The target is a nucleotidyltransferase domain-containing protein from a Chloroflexia bacterium.

Target sequence: MRRQVVVERNQSQTIPSEITPEFLDALRANGIVHAYAFGSRTRGEERADSDLDLLVTFDPPVSLLAQFGVANELSALCGCQVDLITDLHPAFAPYIEPTLIPLPLR

Starting antibody Fv, numbered sequentially along each chain: VH: EVKLVESEGGLVQPGSSMKFSCTASGFTFSDYAMAWVRQVPGKGLEWVANIMQDGIKKDYLDSLKSRFIISRDNAKNILYLQMSSLKSEDTATYYCARLRNMGQMSYWGQGTTLTVSS VL: DIVMTQSQKFMSTSVGDRVSVTCKASQNVNNYLAWYQQKPGQSPKALIYSIVNRYSGVPDRFTGSGSGTDFTLTINNVQSEDLAYFCQQSYTTPTTFGGGTKLEIK

The predicted pose of the binder on its target:
Amino acid sequence: MRRQVVVERNQSQTIPSEITPEFLDALRANGIVHAYAFGSRTRGEERADSDLDLLVTFDPPVSLLAQFGVANELSALCGCQVDLITDLHPAFAPYIEPTLIPLPLR
Amino acid sequence: EVKLVESEGGLVQPGSSMKFSCTASGFTFSDYAMAWVRQVPGKGLEWVANIMQDGIKKDYLDSLKSRFIISRDNAKNILYLQMSSLKSEDTATYYCARLRNMGQMSYWGQGTTLTVSS
Amino acid sequence: DIVMTQSQKFMSTSVGDRVSVTCKASQNVNNYLAWYQQKPGQSPKALIYSIVNRYSGVPDRFTGSGSGTDFTLTINNVQSEDLAYFCQQSYTTPTTFGGGTKLEIK
């Protein structure tokens, strides 16, 4: 039997308000071609110091130092700490994948 | 503010059982995997166990898995470590920690000391 | 199990110095490498994740570098409260820590 998680996530998840058109432009300008939000900010359950969690794809791929630089730029734009990841750890993937919200980068 | 507070430690005899709790505040507890890590004074850190968000997937240091049980109560925001058949080598300061998405420990409690001695 | 080796257990230094704390993994850990600081009488504090990423509030005098199996935490402008540093790999279970490097500050 599948979990009931899908019902809660479909009814309660939205794109975080911190992801403004300017933020989306910054994602595009840095070569991000796919982006997903997840975590507490997608459910309105965040605290002021909560991370903004993003799973992204760079095309072409960039170095870890460049990824850190992009995360800092995005953090400055939204006023919160951006956690920018490009891969899901296999142990965590089953818990994160069902919660991903695609961002409109087109 | 993220805060993790372990229950009071203790002095117990070998063969005893002990249960630690860790009360979490300042974040949505059910969104995060949690861990226990221990430290013998003057020695390095040793991972004890992980528990995933739903409380079902658990991993233990192989040498401890027959004696230690990690669990969580997401309604109360509490992480637990049940320890049985305690040995002198279990003497350590025990920390609860919040895991990031790639297994890093972003926040640590202040620690609680278990002493197992005759 | 992946062994994390910090070959220097103690390093003598002075306030204002630049020091490099090294960590070697027994096999490739990709970018699943983190650094922690521990001051006397305190619990560990997260400094760096994914080799290079500083947590919010961590001063930029701490920089992480390396890849694969060889990693370095560089500490510029060493201060009197800088005491012990541990690396961690989270690539495989069990997650493992280096033995630690303690700065001895004159």

All structures and binding outcomes here are computer predictions, not measurements.

## Candidate 1

VH Asp54Leu + VL Tyr49Ala is made on the starting design, the initial baseline. In CDR-H2, VH Asp54 rests against target Tyr95, while VL Tyr49, in the framework, grazes target Asp83.

The predicted outcome for target engagement is a large loss, and the baseline stays. No reliable pose emerges, so contacts cannot show which edit is responsible.

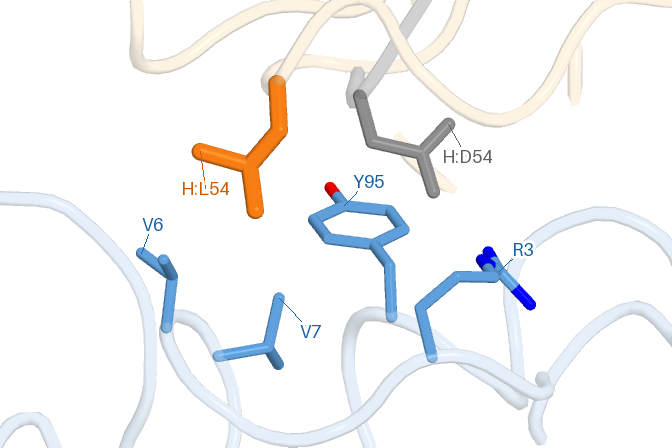
VH Asp54Leu near target Arg3, Val6, Val7 and Tyr95, with the old side chain gray, the new one orange and target residues blue. The close-ups each come from a single predicted structure, whose polar contacts are dashed; a bond that most other predictions lack is treated as absent in the text.

## Candidate 2

The edits are VH Gln53Phe + VH Asn101Trp. VH Gln53 (CDR-H2) lies against target Tyr95, and VH Asn101 (CDR-H3) against target Phe38 and Ile96.

This variant is modelled to bind far more strongly and becomes the baseline. VH Phe53 meets both target Phe92 and Tyr95, while VH Trp101 keeps the old contacts and adds a hydrogen bond to target Asp53. Larger rings probably cover this hydrophobic surface better than small amides do, though either edit could supply most of the gain.

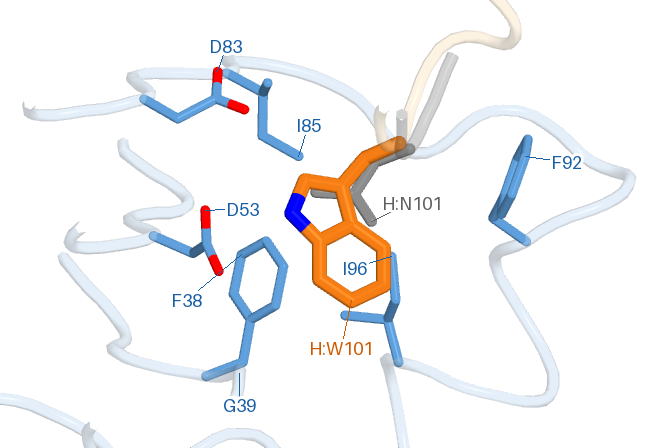
VH Asn101Trp among target Phe38, Asp53, Ile85, Phe92 and Ile96.

## Candidate 3

Next is VH Arg100Tyr + VL Tyr32Val. VH Arg100 (CDR-H3) forms a salt bridge with target Asp83. VL Tyr32 (CDR-L1) hydrogen-bonds to target Asp87 and leans on His89.

The prediction flags a large affinity loss, so neither edit is kept. The Fv adopts a different pose, where VH Tyr100 only brushes target Leu65 and VL Val32 has no stable partner. Removing two polar anchors to target aspartates may leave the original orientation poorly supported.

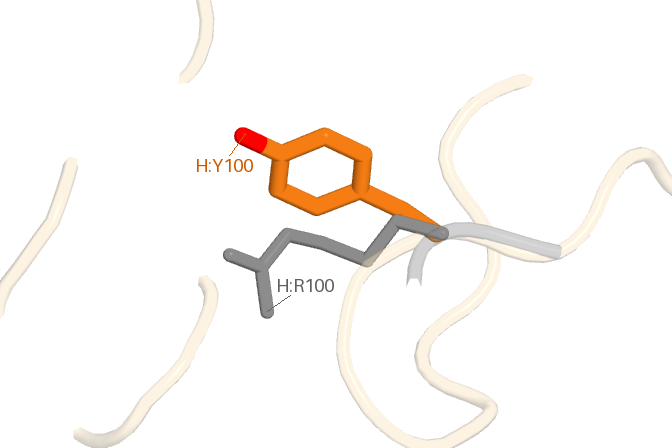
VH Arg100Tyr, with the old binder laid onto the new pose and no target residue close enough to draw.

## Candidate 4

In VH Ser30Asp + VH Lys57Arg, the old CDR-H1 serine has no lasting target contact, and the CDR-H2 lysine just reaches target Tyr95.

Predicted engagement is essentially unchanged, and the baseline stands. VH Asp30 also finds no partner, while VH Arg57 settles against target Ala91. Both positions seem too peripheral for these edits to matter.

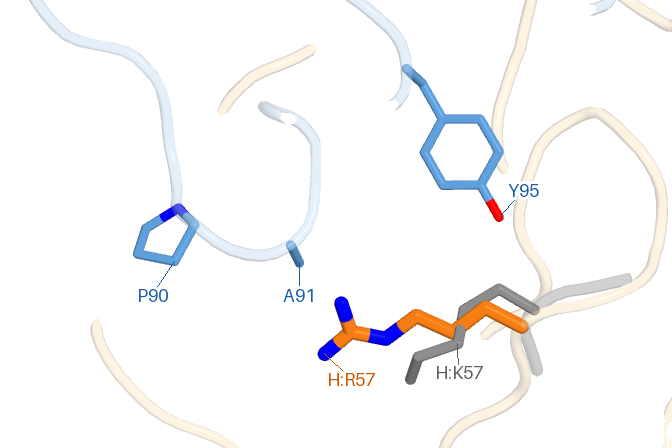
VH Lys57Arg beside target Pro90, Ala91 and Tyr95.

## Candidate 5

VL Ser50Gly + VL Val52Ala shortens two CDR-L2 residues. VL Ser50 skims target Leu64, and VL Val52 packs against it.

Computed binding is weaker than the baseline's, and the pair is dropped. VL Gly50 still skims target Leu64, but VL Ala52 only grazes Leu64 and Phe68. Thinner cover of this hydrophobic helix plausibly outweighs gains elsewhere: salt bridges from VH Arg100 to target Asp51 and Asp53, and contact between VH Trp101 and target Phe92.

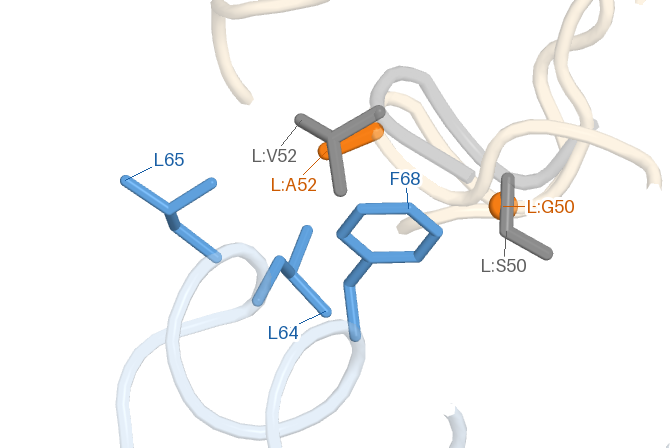
VL Val52Ala and VL Ser50Gly facing target Leu64, Leu65 and Phe68.

## Candidate 6

This candidate carries VH Phe27Lys + VL Ile51Tyr. VH Phe27 (CDR-H1) has slight contact with target Arg47, and VL Ile51 (CDR-L2) sits on target Leu64.

A steep drop in affinity is predicted, leaving the baseline in place. The pose is too uncertain to explain it. Lysine may disturb a loop usually supported by a buried phenylalanine, or tyrosine may crowd the target helix.

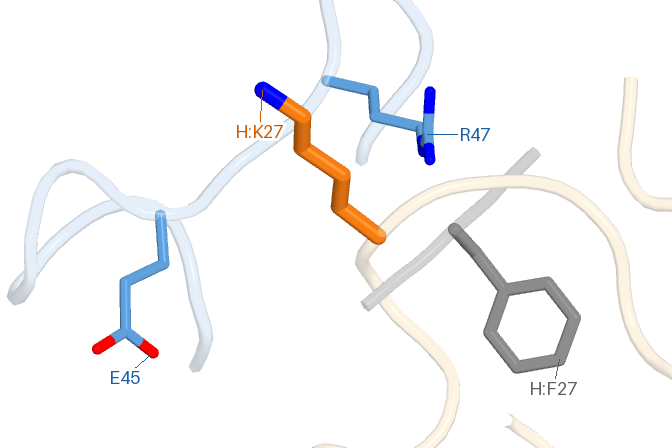
VH Phe27Lys near target Glu45 and Arg47, with the variant laid onto the earlier design's pose.

## Candidate 7

VH Trp101Asn + VH Met102Leu alters neighbors in CDR-H3. The tryptophan contacts target Phe38, Asp53 and Ile96, hydrogen-bonding to Asp53, and the methionine touches target Ile85.

The modelled result for engagement is a large loss, and both edits are discarded. There is no dependable pose. Losing the ring at VH 101 is a plausible cause, but the starting design docks with asparagine there, so the branched leucine may contribute.

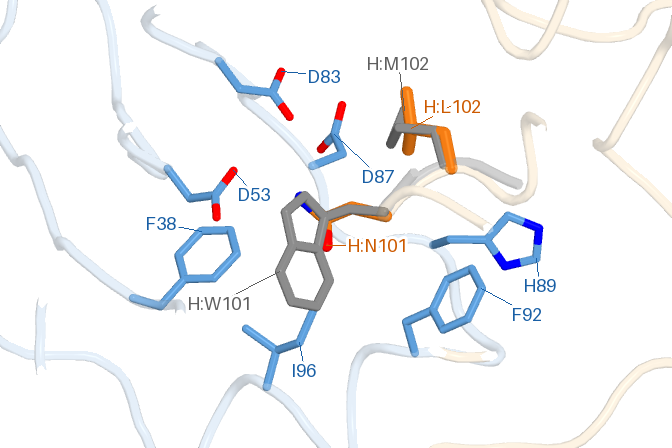
VH Trp101Asn and VH Met102Leu near target Phe38, Asp53, Phe92 and Ile96.

## Candidate 8

The edits are VH Trp101Tyr + VL Asn53Ser. VH Trp101 spans target Phe38, Asp53 and Ile96, while VL Asn53 (CDR-L2) rests on target Phe68.

This variant is expected to bind more tightly and becomes the baseline. VH Tyr101 lies against target Ile85, Phe92 and Ile96, without the hydrogen bond to Asp53, and VL Ser53 keeps the contact with target Phe68. The smaller ring may fit this hydrophobic cluster better, although the serine's share is unknown.

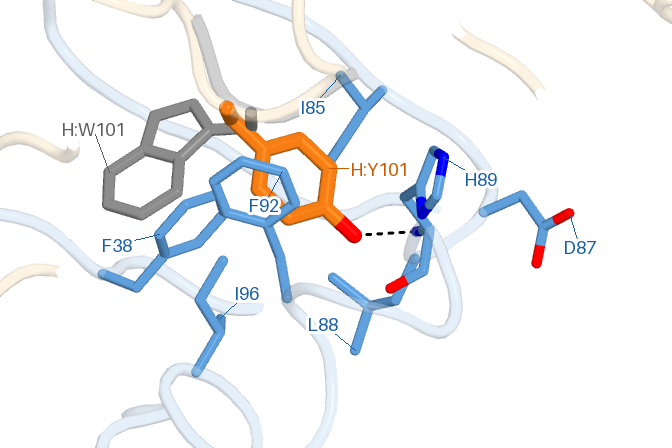
VH Trp101Tyr among target Phe38, Ile85, Phe92 and Ile96.

## Candidate 9

Here the pair is VL Asn31Tyr + VL Ser53Asn. VL Asn31 (CDR-L1) touches target Leu64, and VL Ser53 touches target Phe68.

The prediction points to an affinity loss, so the baseline holds. Both contacts survive, and hydrogen bonds appear from VL Tyr31, Tyr49 and Ser56 to target Asp87, Asp83 and Gln81, respectively. The contacts do not explain the decline, and extra hydrogen bonds need not mean a better design.

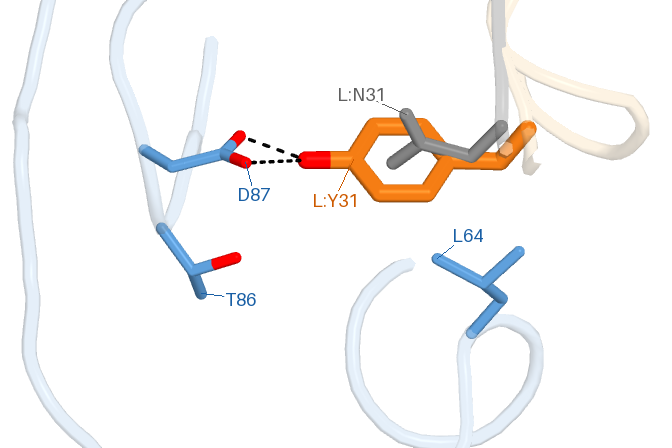
VL Asn31Tyr beside target Leu64, Thr86 and Asp87.

## Candidate 10

VH Phe53Ala + VL Ser56Asn replaces the ring lying on target Phe92 and Tyr95, along with a CDR-L2 serine that grazes target Gln81.

Predicted engagement falls sharply, and the edits are not kept. VH Ala53 loses steady contact with the target. VL Asn56 packs against target Gln81 and VH Asp31 gains a hydrogen bond to the target Ser40 backbone, but these apparently cannot replace the aromatic packing.

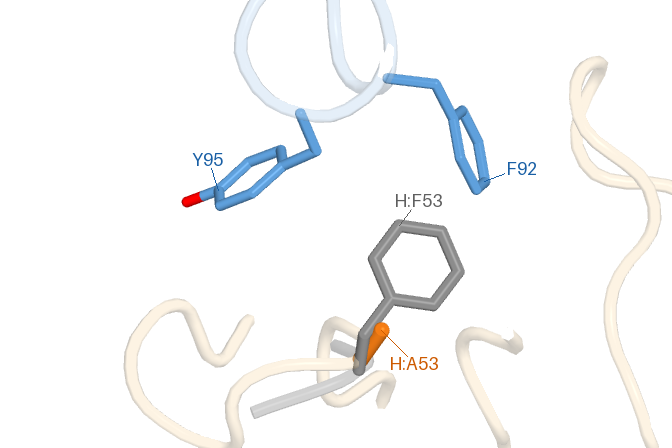
VH Phe53Ala opposite target Phe92 and Tyr95.

## Candidate 11

In VL Tyr49His + VL Tyr91Lys, both old tyrosines make marginal contacts: VL Tyr49 with target Asp83, and VL Tyr91 (CDR-L3) with target His89.

Modelled binding is stronger, making this the baseline. VL His49 has no stable target contact, VL Lys91 forms a backbone hydrogen bond with target His89, and VL Val52 picks up target Leu65. Because the new bond involves backbone, any benefit may come from loop positioning rather than lysine's charge.

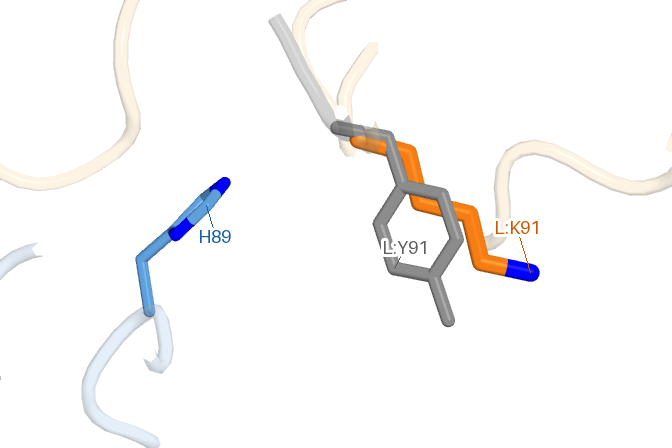
VL Tyr91Lys next to target His89.

## Candidate 12

Next is VH Phe27Tyr + VL Arg54Leu. VH Phe27 brushes target Arg47, and VL Arg54 (CDR-L2) lies along target Phe68.

The prediction suggests little effect on affinity, and the baseline is retained. Both new residues repeat the old contacts. Tyrosine preserves the ring, and leucine probably substitutes for the nonpolar stem of arginine.

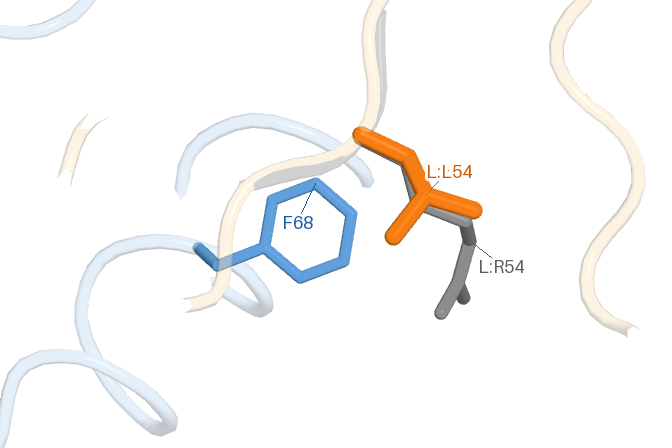
VL Arg54Leu against target Phe68.

## Candidate 13

The edits are VH Asp31Asn + VL Asn31Ile. VH Asp31 (CDR-H1) forms a salt bridge with target Arg43 but sits near the like charge of Glu45. VL Asn31 contacts target Leu64.

The computed outcome for engagement is an improvement, and this becomes the baseline. VH Asn31 rests on target Arg43 and hydrogen-bonds to Glu45, while VL Ile31 covers target Leu64 and Phe68. Relief of repulsion and a better hydrophobic match may both help.

The pose also shifts. VH Tyr101 gains contact with target Ile85 and Phe92, VL Ile51 moves from target Leu64 to Phe68, VL Val52 leaves Leu64, and VH Thr28 loses its hydrogen bond to the target Glu45 backbone.

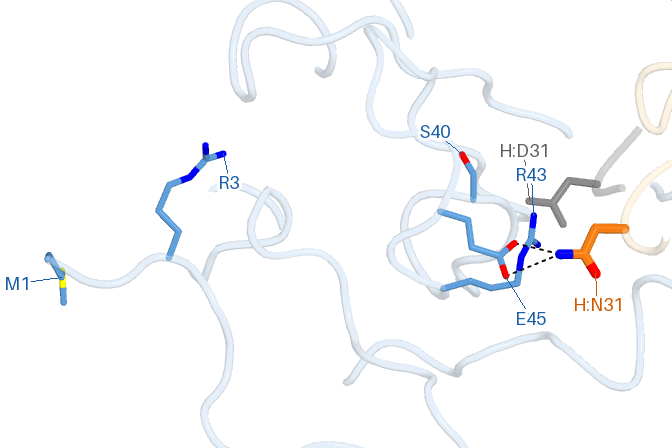
VH Asp31Asn near target Ser40, Arg43 and Glu45.

## Candidate 14

This candidate carries VH Tyr101Trp + VL His49Val. VH Tyr101 now contacts target Phe38, Ile85, Phe92 and Ile96 and hydrogen-bonds to Asp53. VL His49 lightly touches target Asp51, Gln81 and Asp83.

Binding is predicted to be far weaker, so the baseline stays. VH Trp101 lacks the hydrogen bond and the contacts with target Ile85 and Phe92, and VL Val49 has no steady partner. The pose shifts, bringing CDR-L2 onto target Leu64 and Leu65 but separating VH Asn31 from target Arg43 and VH Asp54 from target Tyr95. Tryptophan works in candidate 2, so it may fit this later pose less well, or the valine may be responsible.

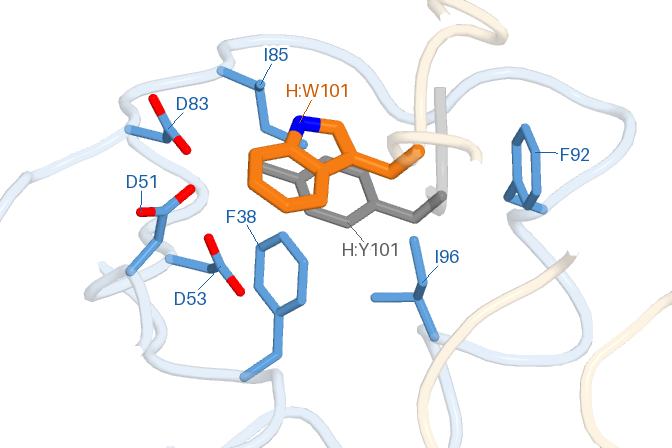
VH Tyr101Trp among target Phe38, Asp53, Ile85, Phe92 and Ile96.

## Candidate 15

VH Asn31Asp + VH Tyr101Arg adds two charges. The asparagine contacts target Arg43 and Glu45, and the tyrosine joins the hydrophobic cluster to target Asp53.

The prediction flags a large affinity loss, and neither edit is carried forward. VH Asp31 engages target Ser40 and Arg43 but again lies near Glu45. VH Arg101 forms a salt bridge with target Asp53 and keeps Phe38, Phe92 and Ile96, but loses Ile85. VH Asp54's hydrogen bond to target Tyr95 and VL Ile51's contact with target Phe68 also disappear. The salt bridges probably fail to repay the repulsion and the cost of burying charge.

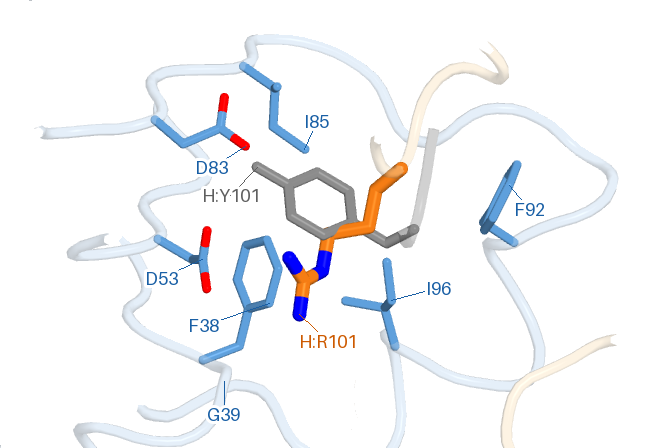
VH Tyr101Arg among target Phe38, Asp53, Ile85, Phe92 and Ile96.

## What the predictions favor

Candidate 13 is the best design overall, with a confidently modelled interface and far better predicted binding than the start. It carries VH Asp31Asn + Gln53Phe + Asn101Tyr and VL Asn31Ile + Tyr49His + Asn53Ser + Tyr91Lys.

Final sequences: VH: EVKLVESEGGLVQPGSSMKFSCTASGFTFSNYAMAWVRQVPGKGLEWVANIMFDGIKKDYLDSLKSRFIISRDNAKNILYLQMSSLKSEDTATYYCARLRYMGQMSYWGQGTTLTVSS VL: DIVMTQSQKFMSTSVGDRVSVTCKASQNVNIYLAWYQQKPGQSPKALIHSIVSRYSGVPDRFTGSGSGTDFTLTINNVQSEDLAYFCQQSKTTPTTFGGGTKLEIK

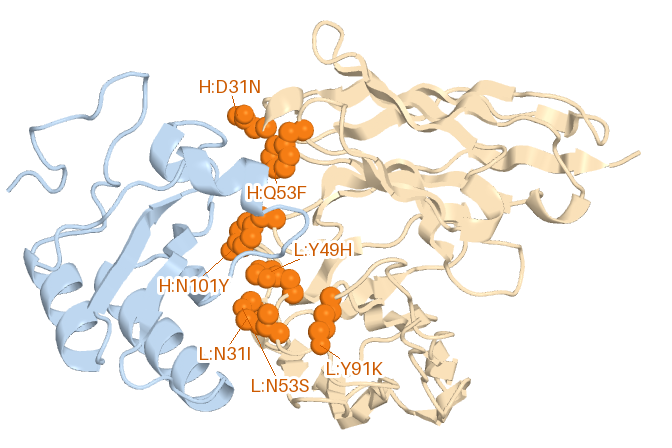
The final complex, with the target pale blue, the binder pale orange and side chains that differ from the start as orange spheres.

Since all edits come in pairs, preferences at single positions are inferences. The predictions favor aromatic rings on the target's main hydrophobic surface. Phenylalanine at VH 53 covers target Phe92 and Tyr95, alongside VH Met52. Tyrosine at VH 101 packs among target Phe38, Ile85, Phe92 and Ile96 while hydrogen-bonding to Asp53. The second patch, target Leu64 and Phe68, suits aliphatic side chains such as VL Ile31, Ile51 and Val52.

Among polar contacts, the predictions favor a neutral amide at VH 31 between target Arg43 and Glu45, and keeping VH Arg100 on target Asp83. Target His89 is held by VL Tyr32 and by backbone hydrogen bonds with VL Ser90 and Lys91.

They disfavor shrinking side chains on either hydrophobic patch, putting a charge at VH 101 and placing an acid beside target Glu45. Small aliphatic residues at VL 49 also appear only in poorly performing candidates.